# An antibody Fv against the helical face of a PspA/IM30 family protein

An arginine stands out on the helical surface of the target, a bacterial PspA/IM30 family protein. It lies between a run of lysines and a small hydrophobic patch, offering a binder both a charged tip for salt bridges and a long stem to pack against. The binder is an antibody Fv. All structures and outcomes described here are computational predictions, and none comes from an assay.

Target sequence: MSDLDKMRKKVRKLQLRAAIAKMALQDLVEGLPGKWADIQEVAEKTQAVNAELDVAKRELASMKNLG

Starting design: VH: EVQLVESGGGLVQPGGSLRLSCAASGFTFSDYFMNWVRQAPGKGLEWVGEIRTKAKSYTTHYAESVKGRFTISRDDSKNSLYLQMNSLKTEDTAVYYCARDFNVGPPVGGGGLDINPWGQGTTVTVSS VL: DIVMTQTPLSLSVTPGQPASISCKSSQSIERAGFLIYLNWVLQKPGQSPQRLIYEADMQSSGVPDRFSGSGSGTDFTLKISRVEAEDVGVYYCMQSLSDGTFGQGTKLEIK

Folding the sequences together gives this model.
């Protein structure tokens, strides 16, 4: 499997994890005020997974420009 | 490249004290929780404790085996992590590693090179 | 304290064959439906530990595709699809939800 294919798979996995994190954040909002203690942790993890995805997308774009 | 370098290990008698240091480079040290992990000769890995970031008020947590005797601190301006060990016991004999936060992926801007590196370790021997 | 129990504690594997390591926690290390505080760490002979997997199934940078993690709740698995000579060492699971704890380690050898 090529390095480009490996990076594509990583991006797809991170996209799925980011979508799951978004759903968890939506569920948290709907569970307020009862779920108030989870706000910081869920928000930070949602931010972290999206930052990781952004980096992976940039790496993938850079690899497509190698010629 | 992310690098962690431990230092300050040595031979000490039971009841003694020792201070370990960990110098960090290649990532924004102040953004990450940091950990100490130790490994006694011929044994497995044992988590010693963590220190959180300024945003988390530098709170610390410790394994029960070291609570009250060990203190973790950090100096973000020097990219350094410290472990103050007091009232040392023979069972504290181990190689001590510093490690970056276990709850995050690779650091932003650190590249894809590292596998969340640990330092090389520094050896503490507590012997009467 | 959350106890992490690994099985088996030792593996001998023919090169090219798969390997599987189980890790069980004494209580759930999953929070908010998606936060899984499970890491896999490898210590090769004479080397410092290195993280292979974080959040149960995310490969660290530079880790070969043959390593995969899975599991949720209290039951986790590390699989190596095709063991190579460089994979020898001791594998640890580690929970980072509360006060960190490592499993006992699984020594992988080539036979």
């Amino acid at each position: 499997m090529s390095d480009l294919d490996k990076m594509r798979k990583k991006v797809r996995k991170l996209q799925l994890r980011a979508a799951i994190a978004k759903m968890a954040l939506q569920d948290l909002v709907e569970g307020l005020p009862g779920k108030w203690a989870d706000i910081q942790e869920v928000a930070e993890k949602t931010q972290a997974v999206n930052a990781e995805l952004d980096v992976a997308k940039r790496e993938l774009a850079s690899m497509k420009n190698l010629g | 490249e992310v690098q962690l370098v431990e230092s300050g290990g040595g031979l000490v008698q039971p009841g003694g004290s020792l201070r370990l240091s960990c110098a960090a480079s290649g990532f924004t040290f102040s953004d990450y929780f940091m950990n100490w992990v130790r490994q006694a000769p011929g044994k497995g890995l044992e988590w010693v404790g963590e220190i959180r970031t300024k945003a988390k008020s530098y709170t610390t947590h410790y394994a029960e085996s070291v609570k009250g005797r060990f203190t973790i601190s950090r100096d973000d301006s020097k990219n350094s992590l410290y472990l103050q060990m007091n009232s040392l016991k023979t069972e504290d004999t181990a190689v001590y590693y510093c490690a970056r936060d276990f709850n995050v992926g690779p650091p932003v801007g650190g590249g894809g090179l590292d596998i969340n590196p640990w330092g090389q370790g520094t050896t503490v021997t507590v012997s009467s | 304290d959350i106890v992490m129990t690994q099985t088996p504690l030792s593996l001998s594997v023919t090169p090219g064959q798969p390997a599987s390591i189980s890790c069980k926690s004494s209580q759930s290390i999953e929070r908010a439906g998606f936060l899984i505080y499970l890491n896999w760490v490898l210590q090769k002979p004479g080397q410092s530990p290195q993280r292979l997997i974080y959040e149960a199934d995310m490969q660290s940078s530079g880790v070969p595709d043959r390593f995969s993690g899975s599991g949720s709740g209290t039951d986790f698995t590390l699989k190596i699809s095709r063991v190579e000579a460089e994979d020898v060492g001791v594998y640890y699971c580690m929970q980072s939800l509360s006060d960190g704890t490592f499993g006992q380690g699984t020594k992988l050898e080539i036979k």

Binder residues carry the prefix VH or VL and are numbered sequentially along each chain, without an antibody numbering scheme. Residues with no prefix, such as that arginine, R17, belong to the target. Each variant is made from, and compared with, the parent sequence, meaning the best design up to that point.

## The polar contacts and their surroundings

Per the model, VL D57Q/M58R probably impairs recognition of the target. In CDR-L2 of the parent sequence, VL D57 forms a salt bridge with R17 and a backbone hydrogen bond with K13, while VL M58 rests against K13, L14 and R17. The variant cannot be placed reliably, so its contacts are unknown. Removing an acid and adding a base beside these cationic residues plausibly creates repulsion, and the pair is discarded.

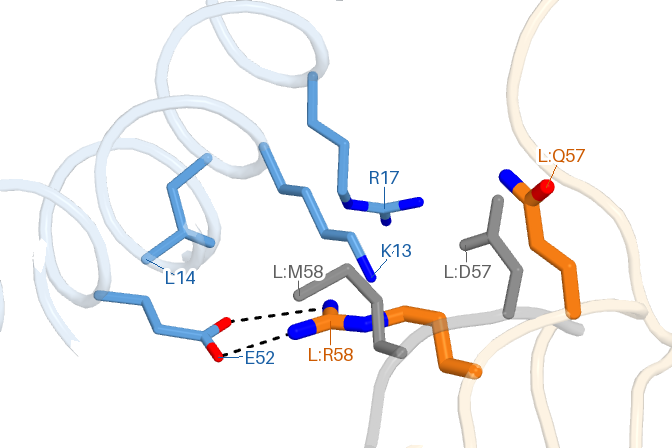
VL D57Q/M58R is shown with K13, L14, R17 and E52, with old side chains in gray, new ones in orange and target residues in blue. Throughout, dashed lines are the polar contacts of just the one model drawn; a bond that most other predictions lack is treated as absent in the text.

With VH K56R/G112P applied, predicted binding is reduced. VH K56 in CDR-H2 pairs with E44, and VH G112 in CDR-H3 only grazes E59. Arginine preserves the charge but alters its geometry, while proline restricts a flexible backbone. Either could explain the loss, since no dependable pose emerges, and neither is kept.

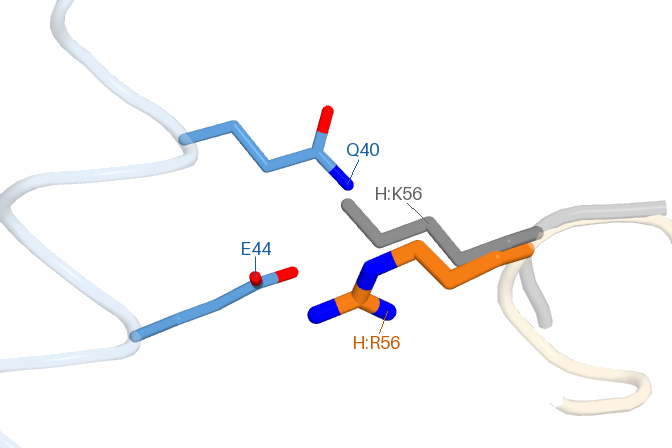
VH K56R is shown near Q40 and E44, with the variant laid onto the earlier design's pose.

Should the binder carry VL S98K, its affinity is expected to hold about steady. Neither serine nor lysine makes a lasting target contact from this CDR-L3 position, which likely explains why the added charge matters so little. The parent sequence stays as it is.

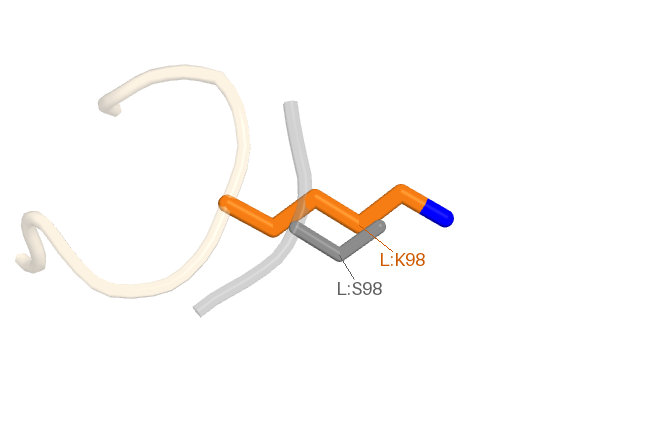
VL S98K is shown with no target residue close enough to be drawn.

Relative to the parent sequence, VH N103E/VL A32I seems to disfavor complex formation in the model. VH N103 in CDR-H3 makes a backbone hydrogen bond with K45, and VL A32 in CDR-L1 brushes A24 and V42. A glutamate near a lysine might look attractive, but the variant has no settled pose to show such a pairing. The larger isoleucine may also crowd its neighbors. Both substitutions are dropped.

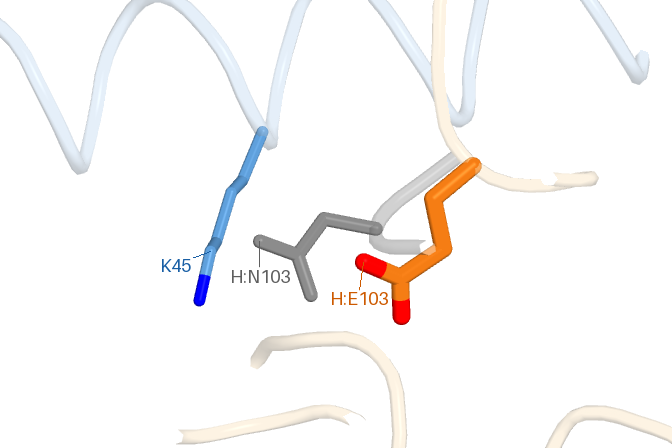
VH N103E is shown beside K45.

With VL R31S, predicted binding weakens. VL R31 in CDR-L1 forms salt bridges with D38 and E41 and also lies against E41. Serine is short and neutral, so it probably cannot serve this acidic patch, although its placement is uncertain. Because the substitution stands alone, the loss can be assigned to this position, and the arginine stays.

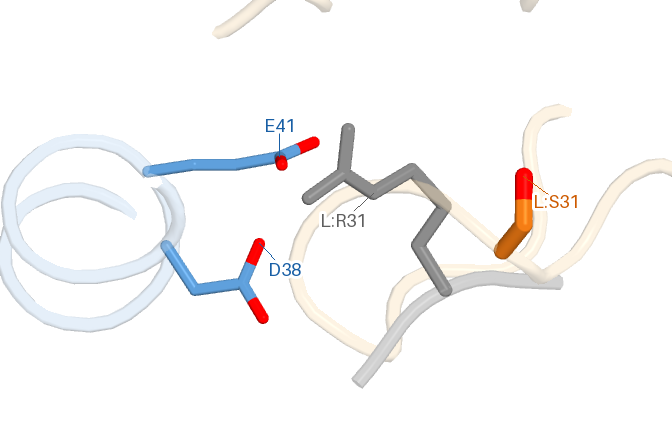
VL R31S is shown with D38 and E41, with the variant superposed on the earlier design's pose.

The binder next receives VL E55D/M58W, and the computed outcome is a decline in binding. VL E55 in CDR-L2 forms salt bridges with R17 and K45, near the surface covered by VL M58. Aspartate keeps the charge with less reach, and tryptophan may be too bulky in place of methionine. Without a trustworthy pose these explanations remain conjecture, and the parent sequence stands.

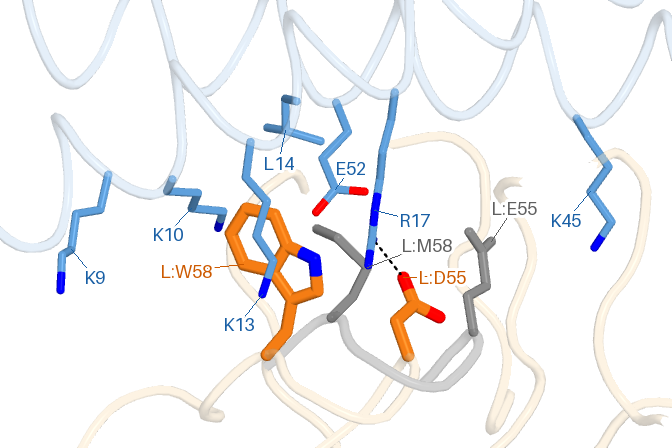
VL E55D/M58W is shown among K9, K10, K13, L14, R17, K45 and E52.

## The central surface around R17 and K45

According to the model, VH G105S/VL Y37W probably impairs recognition. VL Y37 in CDR-L1 hydrogen-bonds to E41, whereas VH G105 in CDR-H3 has only a glancing contact with E52. Tryptophan lacks the tyrosine hydroxyl and needs more room, so it may break that bond. The new contacts are unresolved, however, and the serine could contribute. The variant is set aside.

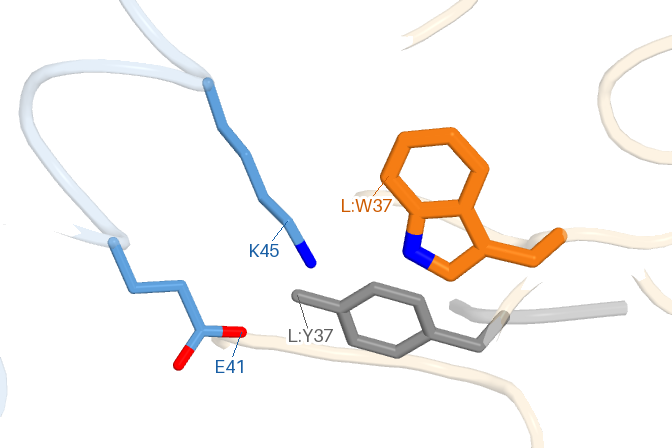
VL Y37W is shown with E41 and K45.

Once VH V108A/VL F34Y is applied, modelled binding is reduced. VH V108 in CDR-H3 leans on V55, and VL F34 in CDR-L1 covers I20, A21, A24 and K45. The variant finds no clear placement. Alanine offers less nonpolar surface, and tyrosine would bring a hydroxyl into a largely hydrophobic patch, so both may carry a cost. Neither is retained.

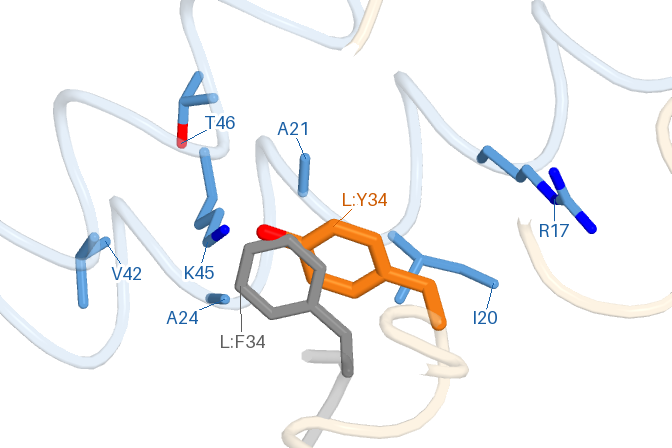
VL F34Y is shown with R17, I20, A21, A24, V42, K45 and T46.

If the binder carries VH K56F/VL E55W, its affinity is predicted to fall. These substitutions remove the charges that pair VH K56 with E44 and VL E55 with R17 and K45. Where the rings would sit is unclear, but neither can form a salt bridge, which is a likely reason for the loss. The charged residues remain.

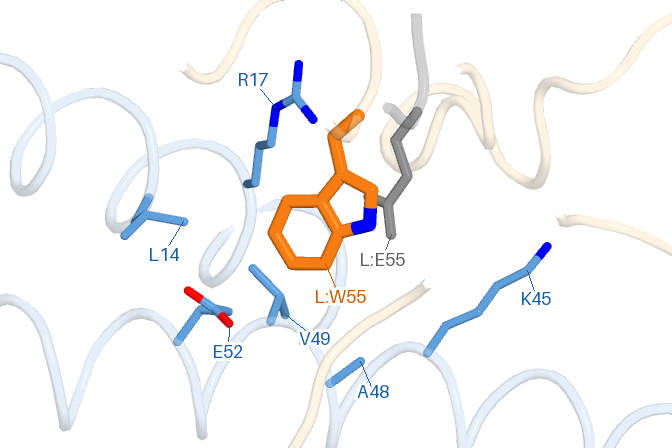
VL E55W is shown with L14, R17, K45, A48, V49 and E52.

Compared with the parent sequence, VL E55Y/D57Y appears to disfavor the modelled complex. Both original acids engage R17, so the variant deprives that arginine of its charged partners. Tyrosine can stack on arginine in other settings, but no reliable pose supports such compensation here. The acids are kept.

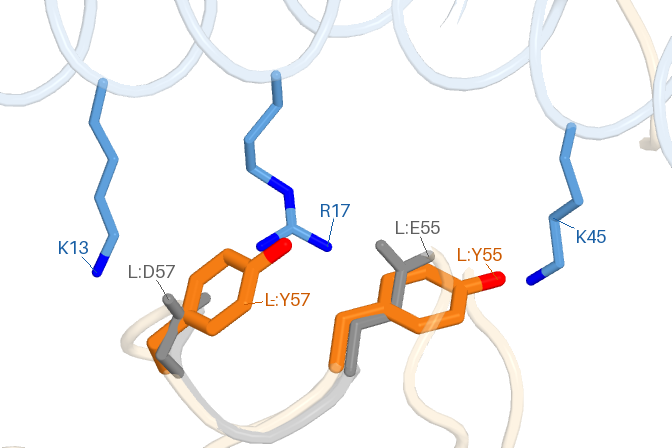
VL E55Y/D57Y is shown with K13, R17 and K45, with the variant laid onto the earlier design's pose.

With VH G111D/VL F34Y, computed binding weakens. VH G111 has no persistent target contact, while VL F34 sits on the patch around I20 and A21. The binding geometry is again uncertain, and the variant is dropped. A second loss involving this tyrosine suggests that the hydroxyl is unwelcome, though the aspartate could independently disturb CDR-H3.

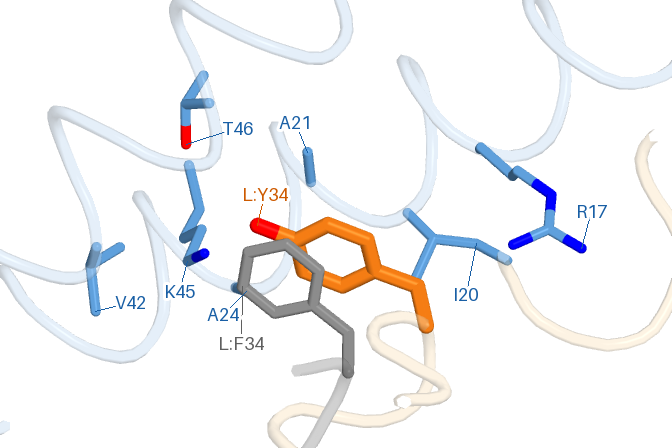
VL F34Y is drawn among R17, I20, A21, A24, V42, K45 and T46.

## CDR-H3 and the adjoining VL surface

The substitutions VH G112H/VL M58Q are introduced, and the predicted result is a decline in binding. VH G112 scarcely reaches E59, whereas VL M58 lies across K13, L14 and R17. Glutamine is similar to methionine in length but more polar, so it may suit those aliphatic surfaces less well. Histidine may also strain the loop. No firm pose distinguishes these possibilities, and the parent sequence is unchanged.

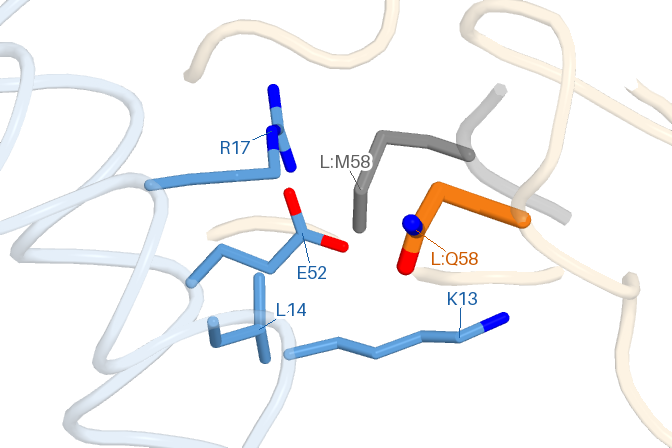
VL M58Q is shown with K13, L14, R17 and E52.

Per the model, VH N103E/VL Y54P probably impairs recognition of the target. The framework residue VL Y54 both hydrogen-bonds to E52 and presses against it. Proline can supply neither the hydroxyl nor the aromatic surface, and it may distort the approach to CDR-L2. The variant's contacts are undetermined, and changing VH N103, the partner of K45, has accompanied a loss before. Neither substitution is adopted.

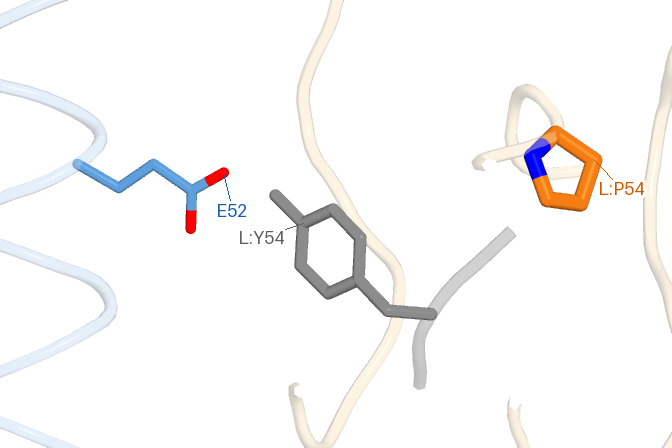
VL Y54P is shown beside E52, with the variant superposed on the earlier design's pose.

With VH V104N/L113R applied, binding is predicted to be enhanced. Neither original CDR-H3 residue holds a steady target contact. Now VH R113 lies against A48 and E52 and forms a salt bridge with E52, while VH N104 lightly touches K45. Elsewhere, VH P107 gains packing against A51 and VH D114 gains a salt bridge with K10, suggesting that the loop sits differently. The arginine offers the more obvious explanation, but no variant isolates it. Both substitutions enter the parent sequence.

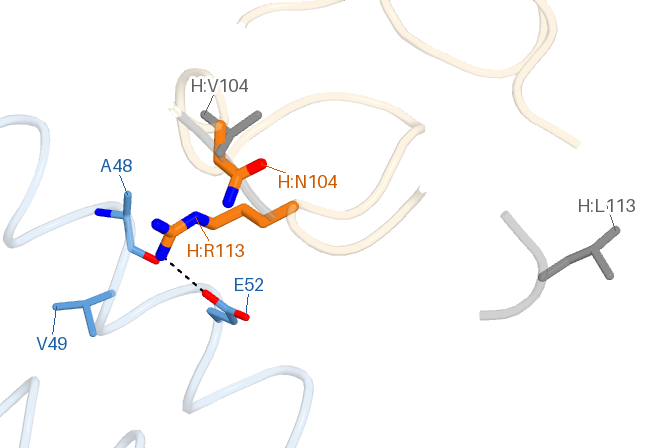
VH V104N/L113R is shown with A48, V49 and E52, with the old binder laid onto the new pose.

Should the binder also carry VL L35I, its affinity is expected to rise. This CDR-L1 residue rests against E41 and K45 both before and after the substitution, and the contact between VH P107 and A51 is lost. The contacts therefore do not explain the gain, although branching closer to the backbone might improve the local fit. The isoleucine is carried forward.

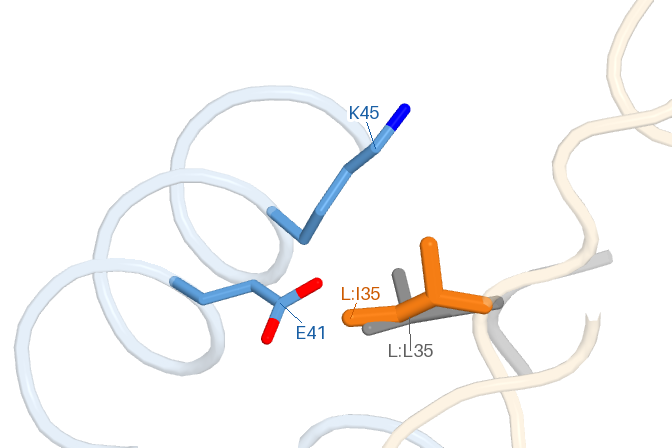
VL L35I is shown with E41 and K45.

Relative to this updated parent sequence, VL M58F/D99N seems to favor complex formation in the model. VL F58 covers K13, L14 and R17, as methionine does, and VL position 99 in CDR-L3 has no stable contact in either form. New backbone hydrogen bonds link VL F34 to R17 and VL V63 to K6. A nonpolar ring smaller than tryptophan may fit the leucine and the neighboring side-chain stems well, although removing the CDR-L3 charge could also help. Both substitutions are kept.

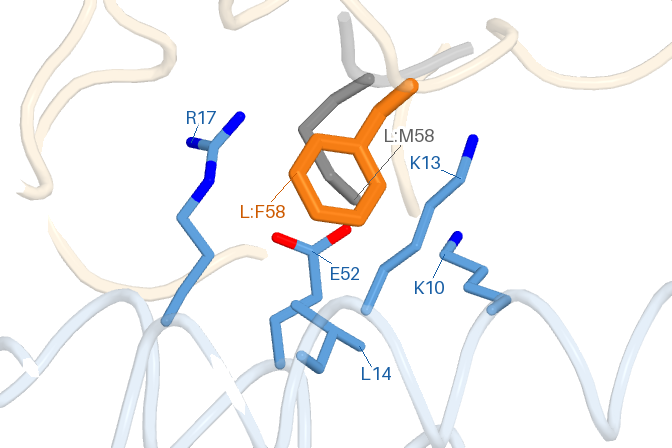
VL M58F is shown with K10, K13, L14, R17 and E52.

## The interface as a whole

The best design combines VH V104N/L113R with VL L35I/M58F/D99N. It is predicted to bind far better than the starting design, and its interface is modelled with moderate confidence.

Final design: VH: EVQLVESGGGLVQPGGSLRLSCAASGFTFSDYFMNWVRQAPGKGLEWVGEIRTKAKSYTTHYAESVKGRFTISRDDSKNSLYLQMNSLKTEDTAVYYCARDFNNGPPVGGGGRDINPWGQGTTVTVSS VL: DIVMTQTPLSLSVTPGQPASISCKSSQSIERAGFIIYLNWVLQKPGQSPQRLIYEADFQSSGVPDRFSGSGSGTDFTLKISRVEAEDVGVYYCMQSLSNGTFGQGTKLEIK

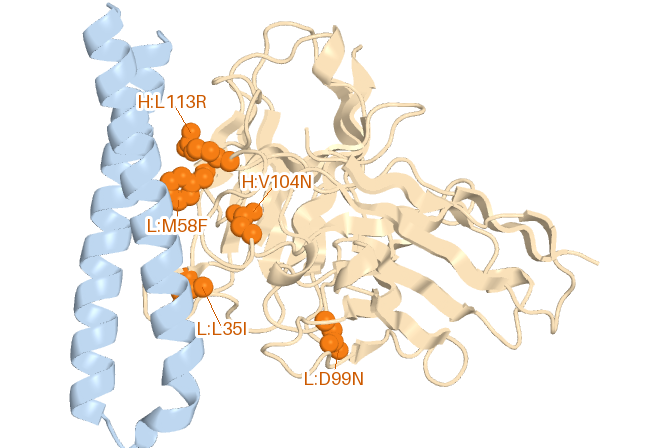
The final complex is shown with the target in pale blue, the binder in pale orange and the side chains that differ from the start as orange spheres.

The predictions favor a binder that matches the target's charges locally. Acids at VL 55 and VL 57 engage R17, while VH D114 and VL D65 pair with K10 and K6. On the acidic side, arginine at VL 31 serves D38 and E41, lysine at VH 56 meets E44, and tyrosines at VL 37 and VL 54 hydrogen-bond to E41 and E52, respectively.

Among these polar contacts, the predictions favor nonpolar packing: phenylalanine at VL 34 over I20, A21 and A24, isoleucine at VL 35 against E41 and K45, and phenylalanine at VL 58 across K13, L14 and R17. In the final CDR-H3, VH N103 keeps its bond to K45, VH P107 rests on Q47 and A51, and VH V108 meets E52. The pair VH N104/R113 is favored too, though the arginine's salt bridge is not among the final contacts, so the benefit may lie partly in loop shape.

The clearest change to avoid is replacing VL R31 with a small neutral residue. Paired substitutions also argue, less directly, against shortening or neutralizing the CDR-L2 acids, replacing the hydrogen-bonding tyrosines, adding a hydroxyl at VL 34, placing a polar, cationic or very large side chain at VL 58, and substituting the CDR-H3 glycines that were varied.